# Side-chain substitutions in a minibinder against Ruminococcus ribonuclease Z

An exposed β-strand offers a binder backbone hydrogen bonds, but these say little about which side chains belong around them. On ribonuclease Z from Ruminococcus, such a strand lay among a helix, a largely polar loop and several charged residues, all of which a 77-residue minibinder had to accommodate. All structures and outcomes described here were predicted by computation, and none was measured.

Target sequence: MKLIVCLENNNGVIFNKRRVSSDKKVTKKIIELTQGKKLWVSYYTQELFIGKNINKTRLVISNSFFKKAGESDYVFVENNMPENLDDCSELIIFRWNRDYPSDLKFDFDYLQRFELVSTEKFKGNSHDEITEEHYTKKIER

Starting binder sequence: MEGWQIIYVEIEYRGKEYLLKLAVNVSEDGESIEIVILEIDEEEFPPESKEDALRILKDIFSRDFKRDPNMTIRFAN

In the starting model, Tyr8 and Glu10 of the binder's first strand paired with the backbone of target Leu59 and Ile61. Binder Gln5, Ile7 and Val26 met the target loop around Ile50, while binder Asp64 and Phe65 rested on the helix bearing target Tyr43 and Gln46. Each mutant was made from, and compared with, the current lead, meaning the best design up to that point.

## Glu10Gln, Glu17Lys and Arg67Ile

Together, Glu10Gln, Glu17Lys and Arg67Ile were strongly disfavored by the calculation. The two glutamates, on the binder's first and second strands, had formed salt bridges with target Lys68, whereas Arg67 had only grazed target Ile50. The mutant could not be placed reliably. Losing negative charge beside Lys68 was a plausible cause, although the substitutions were not separated here.

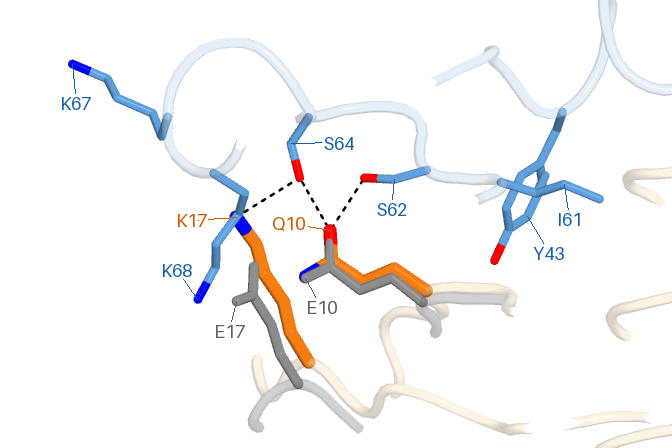
Binder Glu10Gln and Glu17Lys near target Tyr43, Ser62, Ser64 and Lys68, with old side chains in gray, new ones in orange and target residues in blue. The close-ups each come from a single predicted structure, whose polar contacts are dashed; the discussion ignores those that don't recur across predictions.

## Glu10Lys

Glu10Lys alone was predicted to destabilize the complex severely. Besides its salt bridge, binder Glu10 had hydrogen-bonded to target Ser62 and Ser64. With lysine, no dependable binding mode emerged, probably because a cation could not accept those hydrogen bonds and would repel target Lys68.

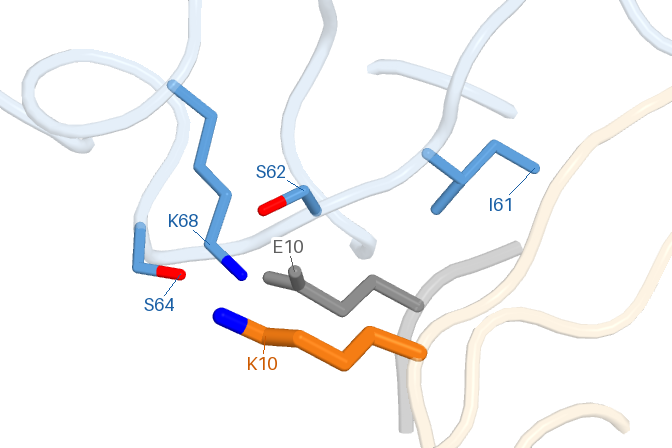
Binder Glu10Lys, overlaid on the earlier pose, with target Ile61, Ser62, Ser64 and Lys68.

## Gln5Trp, Ile11Ser and Val26Tyr

The mutant carrying Gln5Trp, Ile11Ser and Val26Tyr was heavily disfavored. Binder Gln5 had hydrogen-bonded to the backbone of target Gly51 and Lys52; tryptophan instead lay against Lys52, Asn53 and Ile54. Binder Tyr26 kept valine's contact with target Ile50 but lost Gly51, and position 11 remained marginal. The binder shifted, suggesting that the loop accommodated bulky rings poorly, but no single substitution could be blamed.

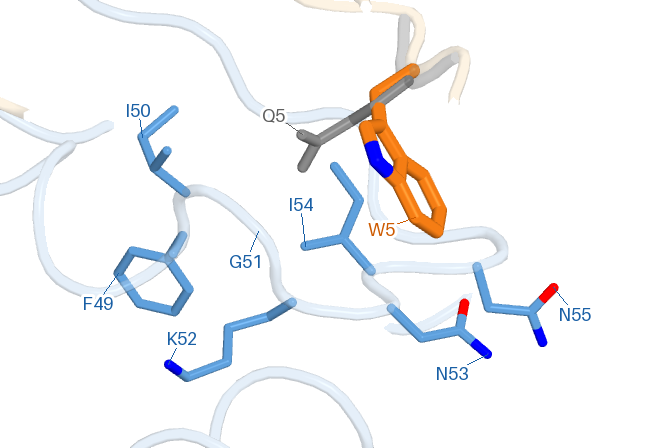
Binder Gln5Trp beside target residues Phe49 to Asn55.

## Glu17Asp

Glu17Asp left the predicted stability essentially unchanged. The shorter side chain still formed a salt bridge with target Lys68, so either acid apparently had enough reach. The starting design remained the current lead.

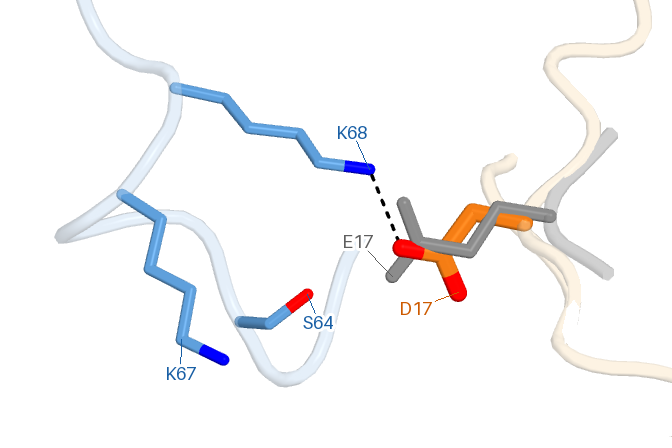
Binder Glu17Asp with target Ser64, Lys67 and Lys68.

## Asp64Gly

Asp64Gly, in the binder's helix, was predicted to stabilize the complex and was carried forward. Aspartate had rested on target Tyr43, whereas glycine only brushed target Glu47. The binder moved so that its Ile60 met Tyr43 and made a backbone hydrogen bond to target Gln46, while its Phe61 reached target Ile50. Removing the side chain seemingly let hydrophobic helix residues settle in, outweighing contacts lost by binder Gln5, Ile7 and Tyr8.

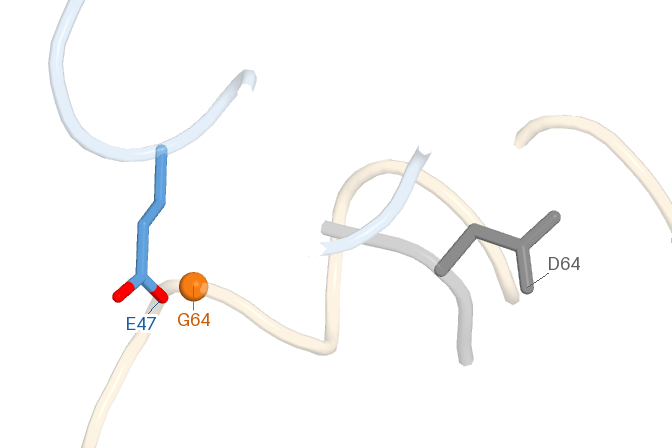
Binder Asp64Gly near target Glu47, with the old binder overlaid on the new pose.

## Tyr8Val

Tyr8Val was disfavored by the calculation. Strand pairing with target Leu59 and Ile61 survived, but packing against target Val60 disappeared. Although valine suits β-strands, its short, branched side chain apparently made a poorer cross-strand partner here.

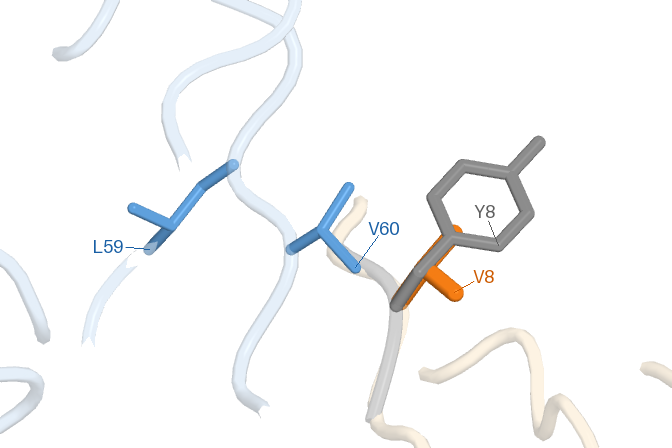
Binder Tyr8Val opposite target Leu59 and Val60.

## Arg63Lys

The helix substitution Arg63Lys was neither favored nor disfavored, and was not retained. Both residues were cationic, and both made only glancing contact with target Glu47.

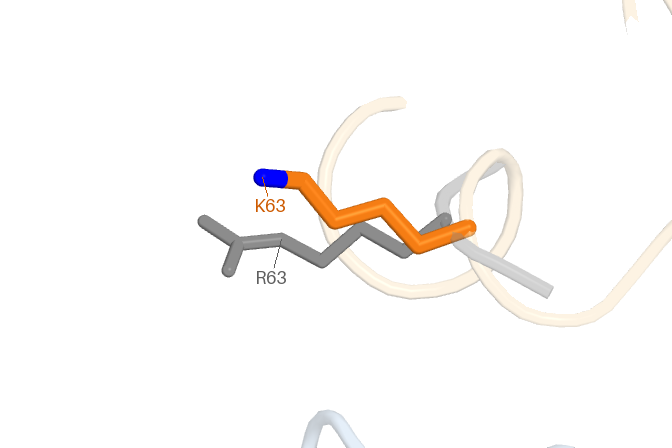
Binder Arg63Lys, with no target residue near enough to draw.

## Gly64Lys

Gly64Lys was predicted to destabilize the complex. Lysine took the place of binder Ile60 on target Tyr43, and the binder's helix also lost its hydrogen bond to target Gln46 and its packing on target Ile50. Binder Gln5, Ile7 and Val9 regained earlier contacts, evidently without compensating. Since both an acid and a base had fared worse than glycine, bulk seemed a likelier explanation than charge.

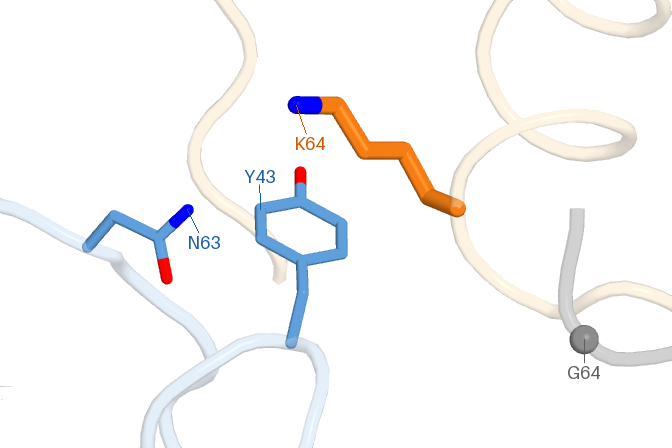
Binder Gly64Lys with target Tyr43 and Asn63, the old binder overlaid on the new pose.

## Tyr8Met

With Tyr8Met, the calculation registered no appreciable change, and tyrosine was kept. Methionine preserved both the strand pairing and the contact with target Val60, suggesting that a long, flexible nonpolar chain could stand in for the ring.

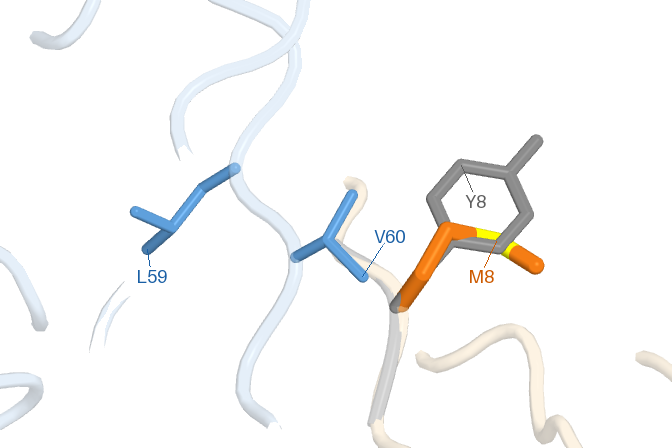
Binder Tyr8Met opposite target Leu59 and Val60.

## Tyr8Ala, Ile11His and Leu19Glu

Combining Tyr8Ala, Ile11His and Leu19Glu was predicted to destabilize the complex. Binder Ala8 still paired with the target strand and touched Val60, and His11, like isoleucine, hardly reached target Tyr43. On the binder's second strand, Glu19 lost leucine's faint contact with Val60. Thinner hydrophobic cover there may have mattered, but binder Gln5 and Glu10 gained contacts, and the cause remained unresolved.

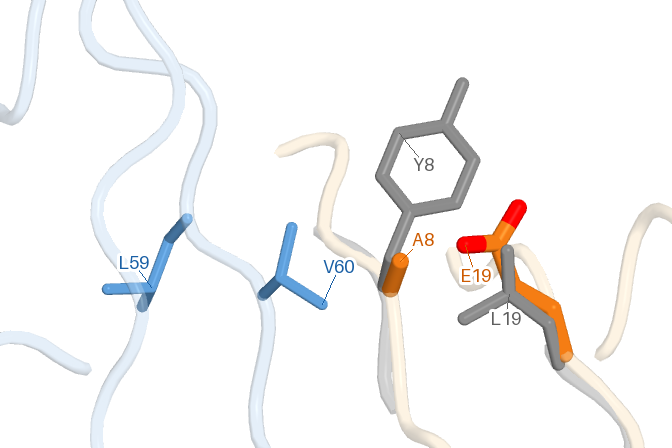
Binder Tyr8Ala and Leu19Glu with target Leu59 and Val60.

## Gln5Asp, Ser49Asn and Gly64Glu

Gln5Asp, Ser49Asn and Gly64Glu were jointly neutral in the calculation and were not adopted. Binder Asp5 hydrogen-bonded to the backbone of target Gly51, Lys52 and Ile54, where glutamine in the current lead bonded only to Lys52. Binder Trp4 and Ile6 added backbone hydrogen bonds to target Asn55, while Asn49 stayed off the interface. Binder Glu64, however, occupied target Tyr43, and the same helix contacts vanished as with lysine. A gain at the loop may have cancelled a loss at the helix.

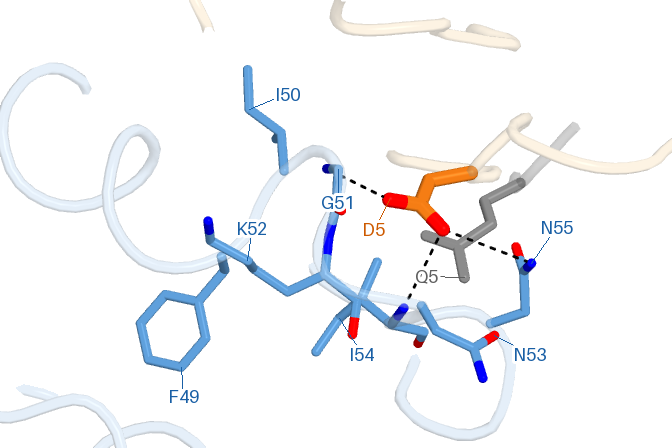
Binder Gln5Asp beside target residues Phe49 to Asn55.

## Trp4Tyr, Gln5Glu and Asp41Ser

The mutant with Trp4Tyr, Gln5Glu and Asp41Ser was favored and became the current lead. Binder Glu5 hydrogen-bonded to the backbone of target Gly51, Asn53 and Ile54 and lay along the loop as far as Asn55. Binder Ile6 gained a backbone hydrogen bond to Asn55, and Ile7 and Tyr8 recovered their contacts with target Ile50 and Arg58, respectively. In the binder's loops, Tyr4 just reached Asn55 and Ser41 made no stable contact. Carboxylates readily accept hydrogen bonds from backbone amides, which made Glu5 the likeliest contributor, though it was never tested alone.

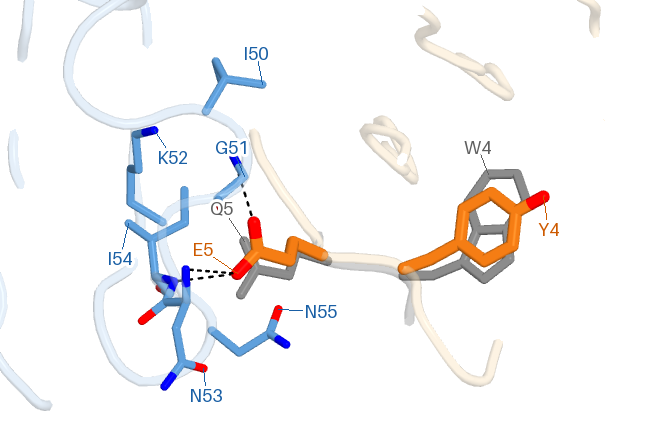
Binder Gln5Glu and Trp4Tyr beside target residues Ile50 to Asn55.

## Ala76Leu

Ala76Leu, near the binder's C-terminus, was predicted to destabilize the complex greatly. Neither residue engaged the target consistently, yet the pose changed: binder Glu10 gained backbone pairing with target Leu59, and binder Glu5 lost contacts with target Gly51 and Ile54. This suggested a slip in strand register, but the contacts did not reveal how leucine would cause it.

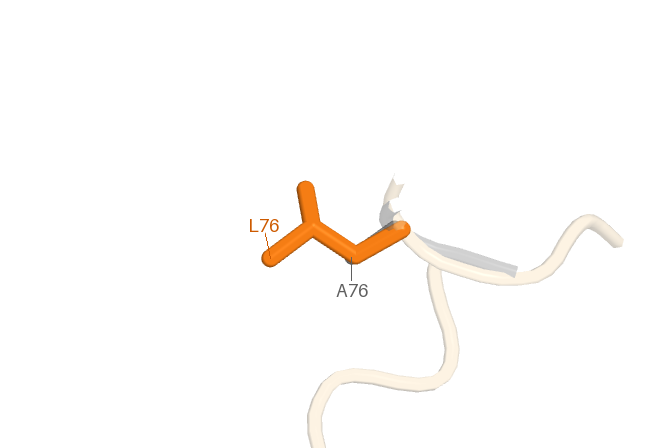
Binder Ala76Leu, with the old binder overlaid on the new pose and no target residue near enough to draw.

## Lys58Arg

Lys58Arg made no evident difference to predicted stability and was set aside. This position in the binder's helix kept its charge and had no persistent target contact in either form.

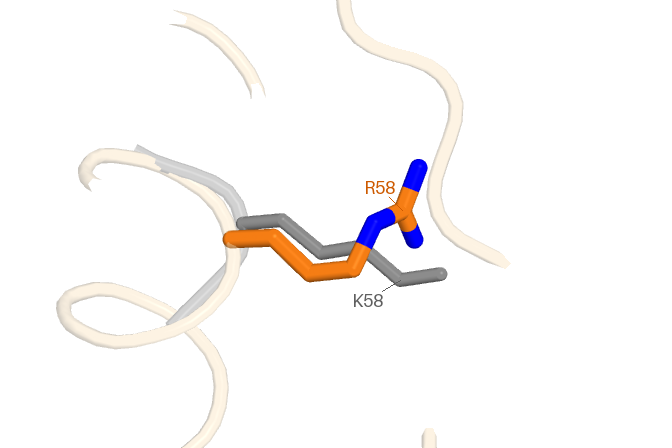
Binder Lys58Arg, with no target residue within drawing range.

## Val26Leu, Lys58Arg and Asp68Pro

In combination, Val26Leu, Lys58Arg and Asp68Pro were predicted to stabilize the complex, and all were carried forward. Binder Leu26 lay against target Ile50 and Gly51, as valine had, while binder Arg58 and Pro68 had no lasting target contact. In the loop after the binder's helix, Phe65 gained packing against target Glu47 and Ile50, and Lys66 against target Arg18, although binder Glu5 and Phe61 lost some packing. Leucine may have filled space better, or proline may have stiffened that loop; Lys58Arg alone had been neutral.

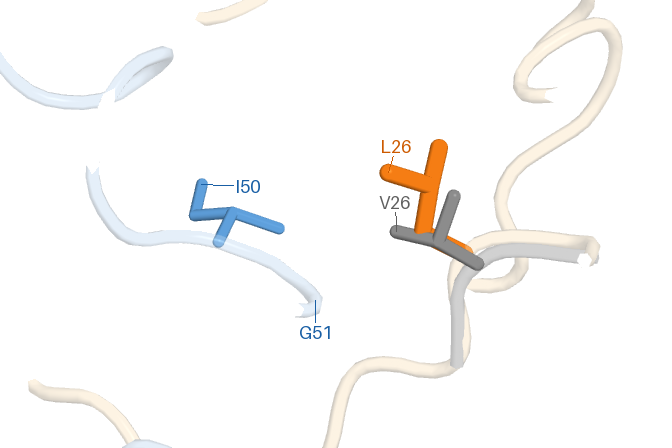
Binder Val26Leu with target Ile50 and Gly51.

## Ser32Glu

Ser32Glu, on the binder's third strand, was computed to be neutral and was not kept. Neither residue engaged the target, so the added charge presumably had no partner there.

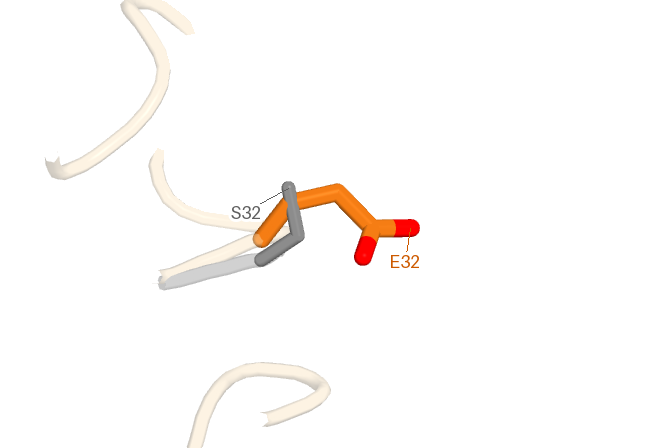
Binder Ser32Glu, with no target residue close enough to show.

## Ser27Thr, Ile33Leu and Arg55Lys

The conservative set Ser27Thr, Ile33Leu and Arg55Lys was neither favored nor disfavored, leaving the current lead in place. Binder residue 33 still only skimmed target Ile50, and the other two stayed off the interface. The backbone hydrogen bond to target Gln46 passed from binder Ile60 to Gly64, and binder Phe61 traded target Ile50 for Ile61, apparently an even exchange.

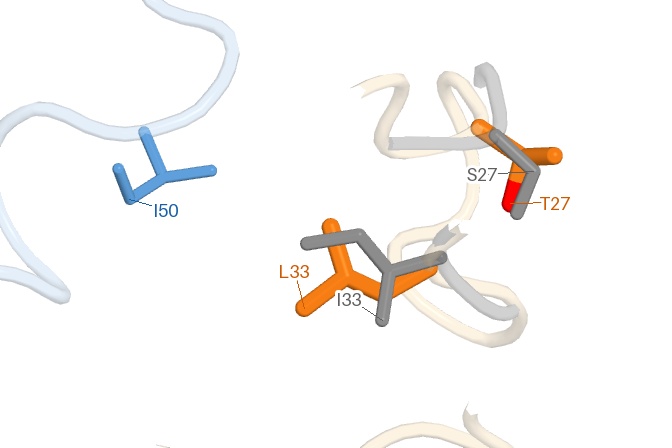
Binder Ile33Leu and Ser27Thr with target Ile50.

## The final design and what the predictions favored

The best design overall carried Trp4Tyr, Gln5Glu, Val26Leu, Asp41Ser, Lys58Arg, Asp64Gly and Asp68Pro. The calculation favored it strongly over the starting binder and modelled its interface with confidence.

Final binder sequence: MEGYEIIYVEIEYRGKEYLLKLAVNLSEDGESIEIVILEISEEEFPPESKEDALRILRDIFSRGFKRPPNMTIRFAN

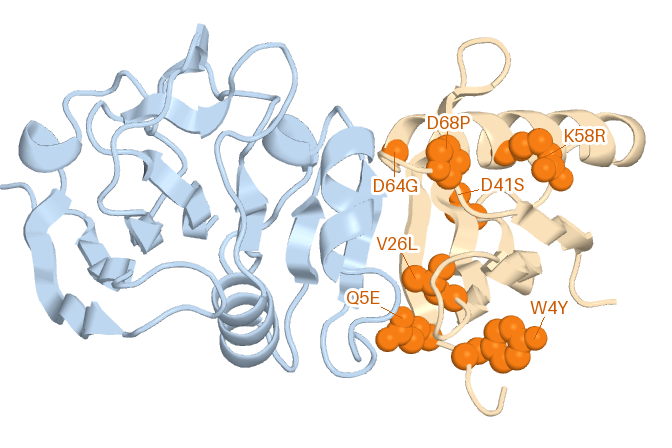
The whole final complex, with the target in pale blue, the binder in pale orange and side chains that differ from the start as orange spheres.

The predictions favored a binder strand paired with target Leu59 and Ile61 and held by polar contacts at both ends. At one end, binder Glu10 and either acid at position 17 faced target Lys68. At the other, binder Glu5, introduced alongside other substitutions, engaged the backbone of the target loop. Between them, tyrosine or methionine at binder position 8 covered target Val60.

The favored models also gathered hydrophobic binder residues Ile7, Leu26, Phe61 and Phe65 around target Ile50, with glycine at binder position 64 and binder Ile60 against target Tyr43. The predictions argued against lysine at binder position 10, valine at 8, aspartate or lysine at 64, and leucine at 76, even though that last position lay outside the interface. Large aromatic residues at binder positions 5 and 26 were also suspect, although they were tested only together.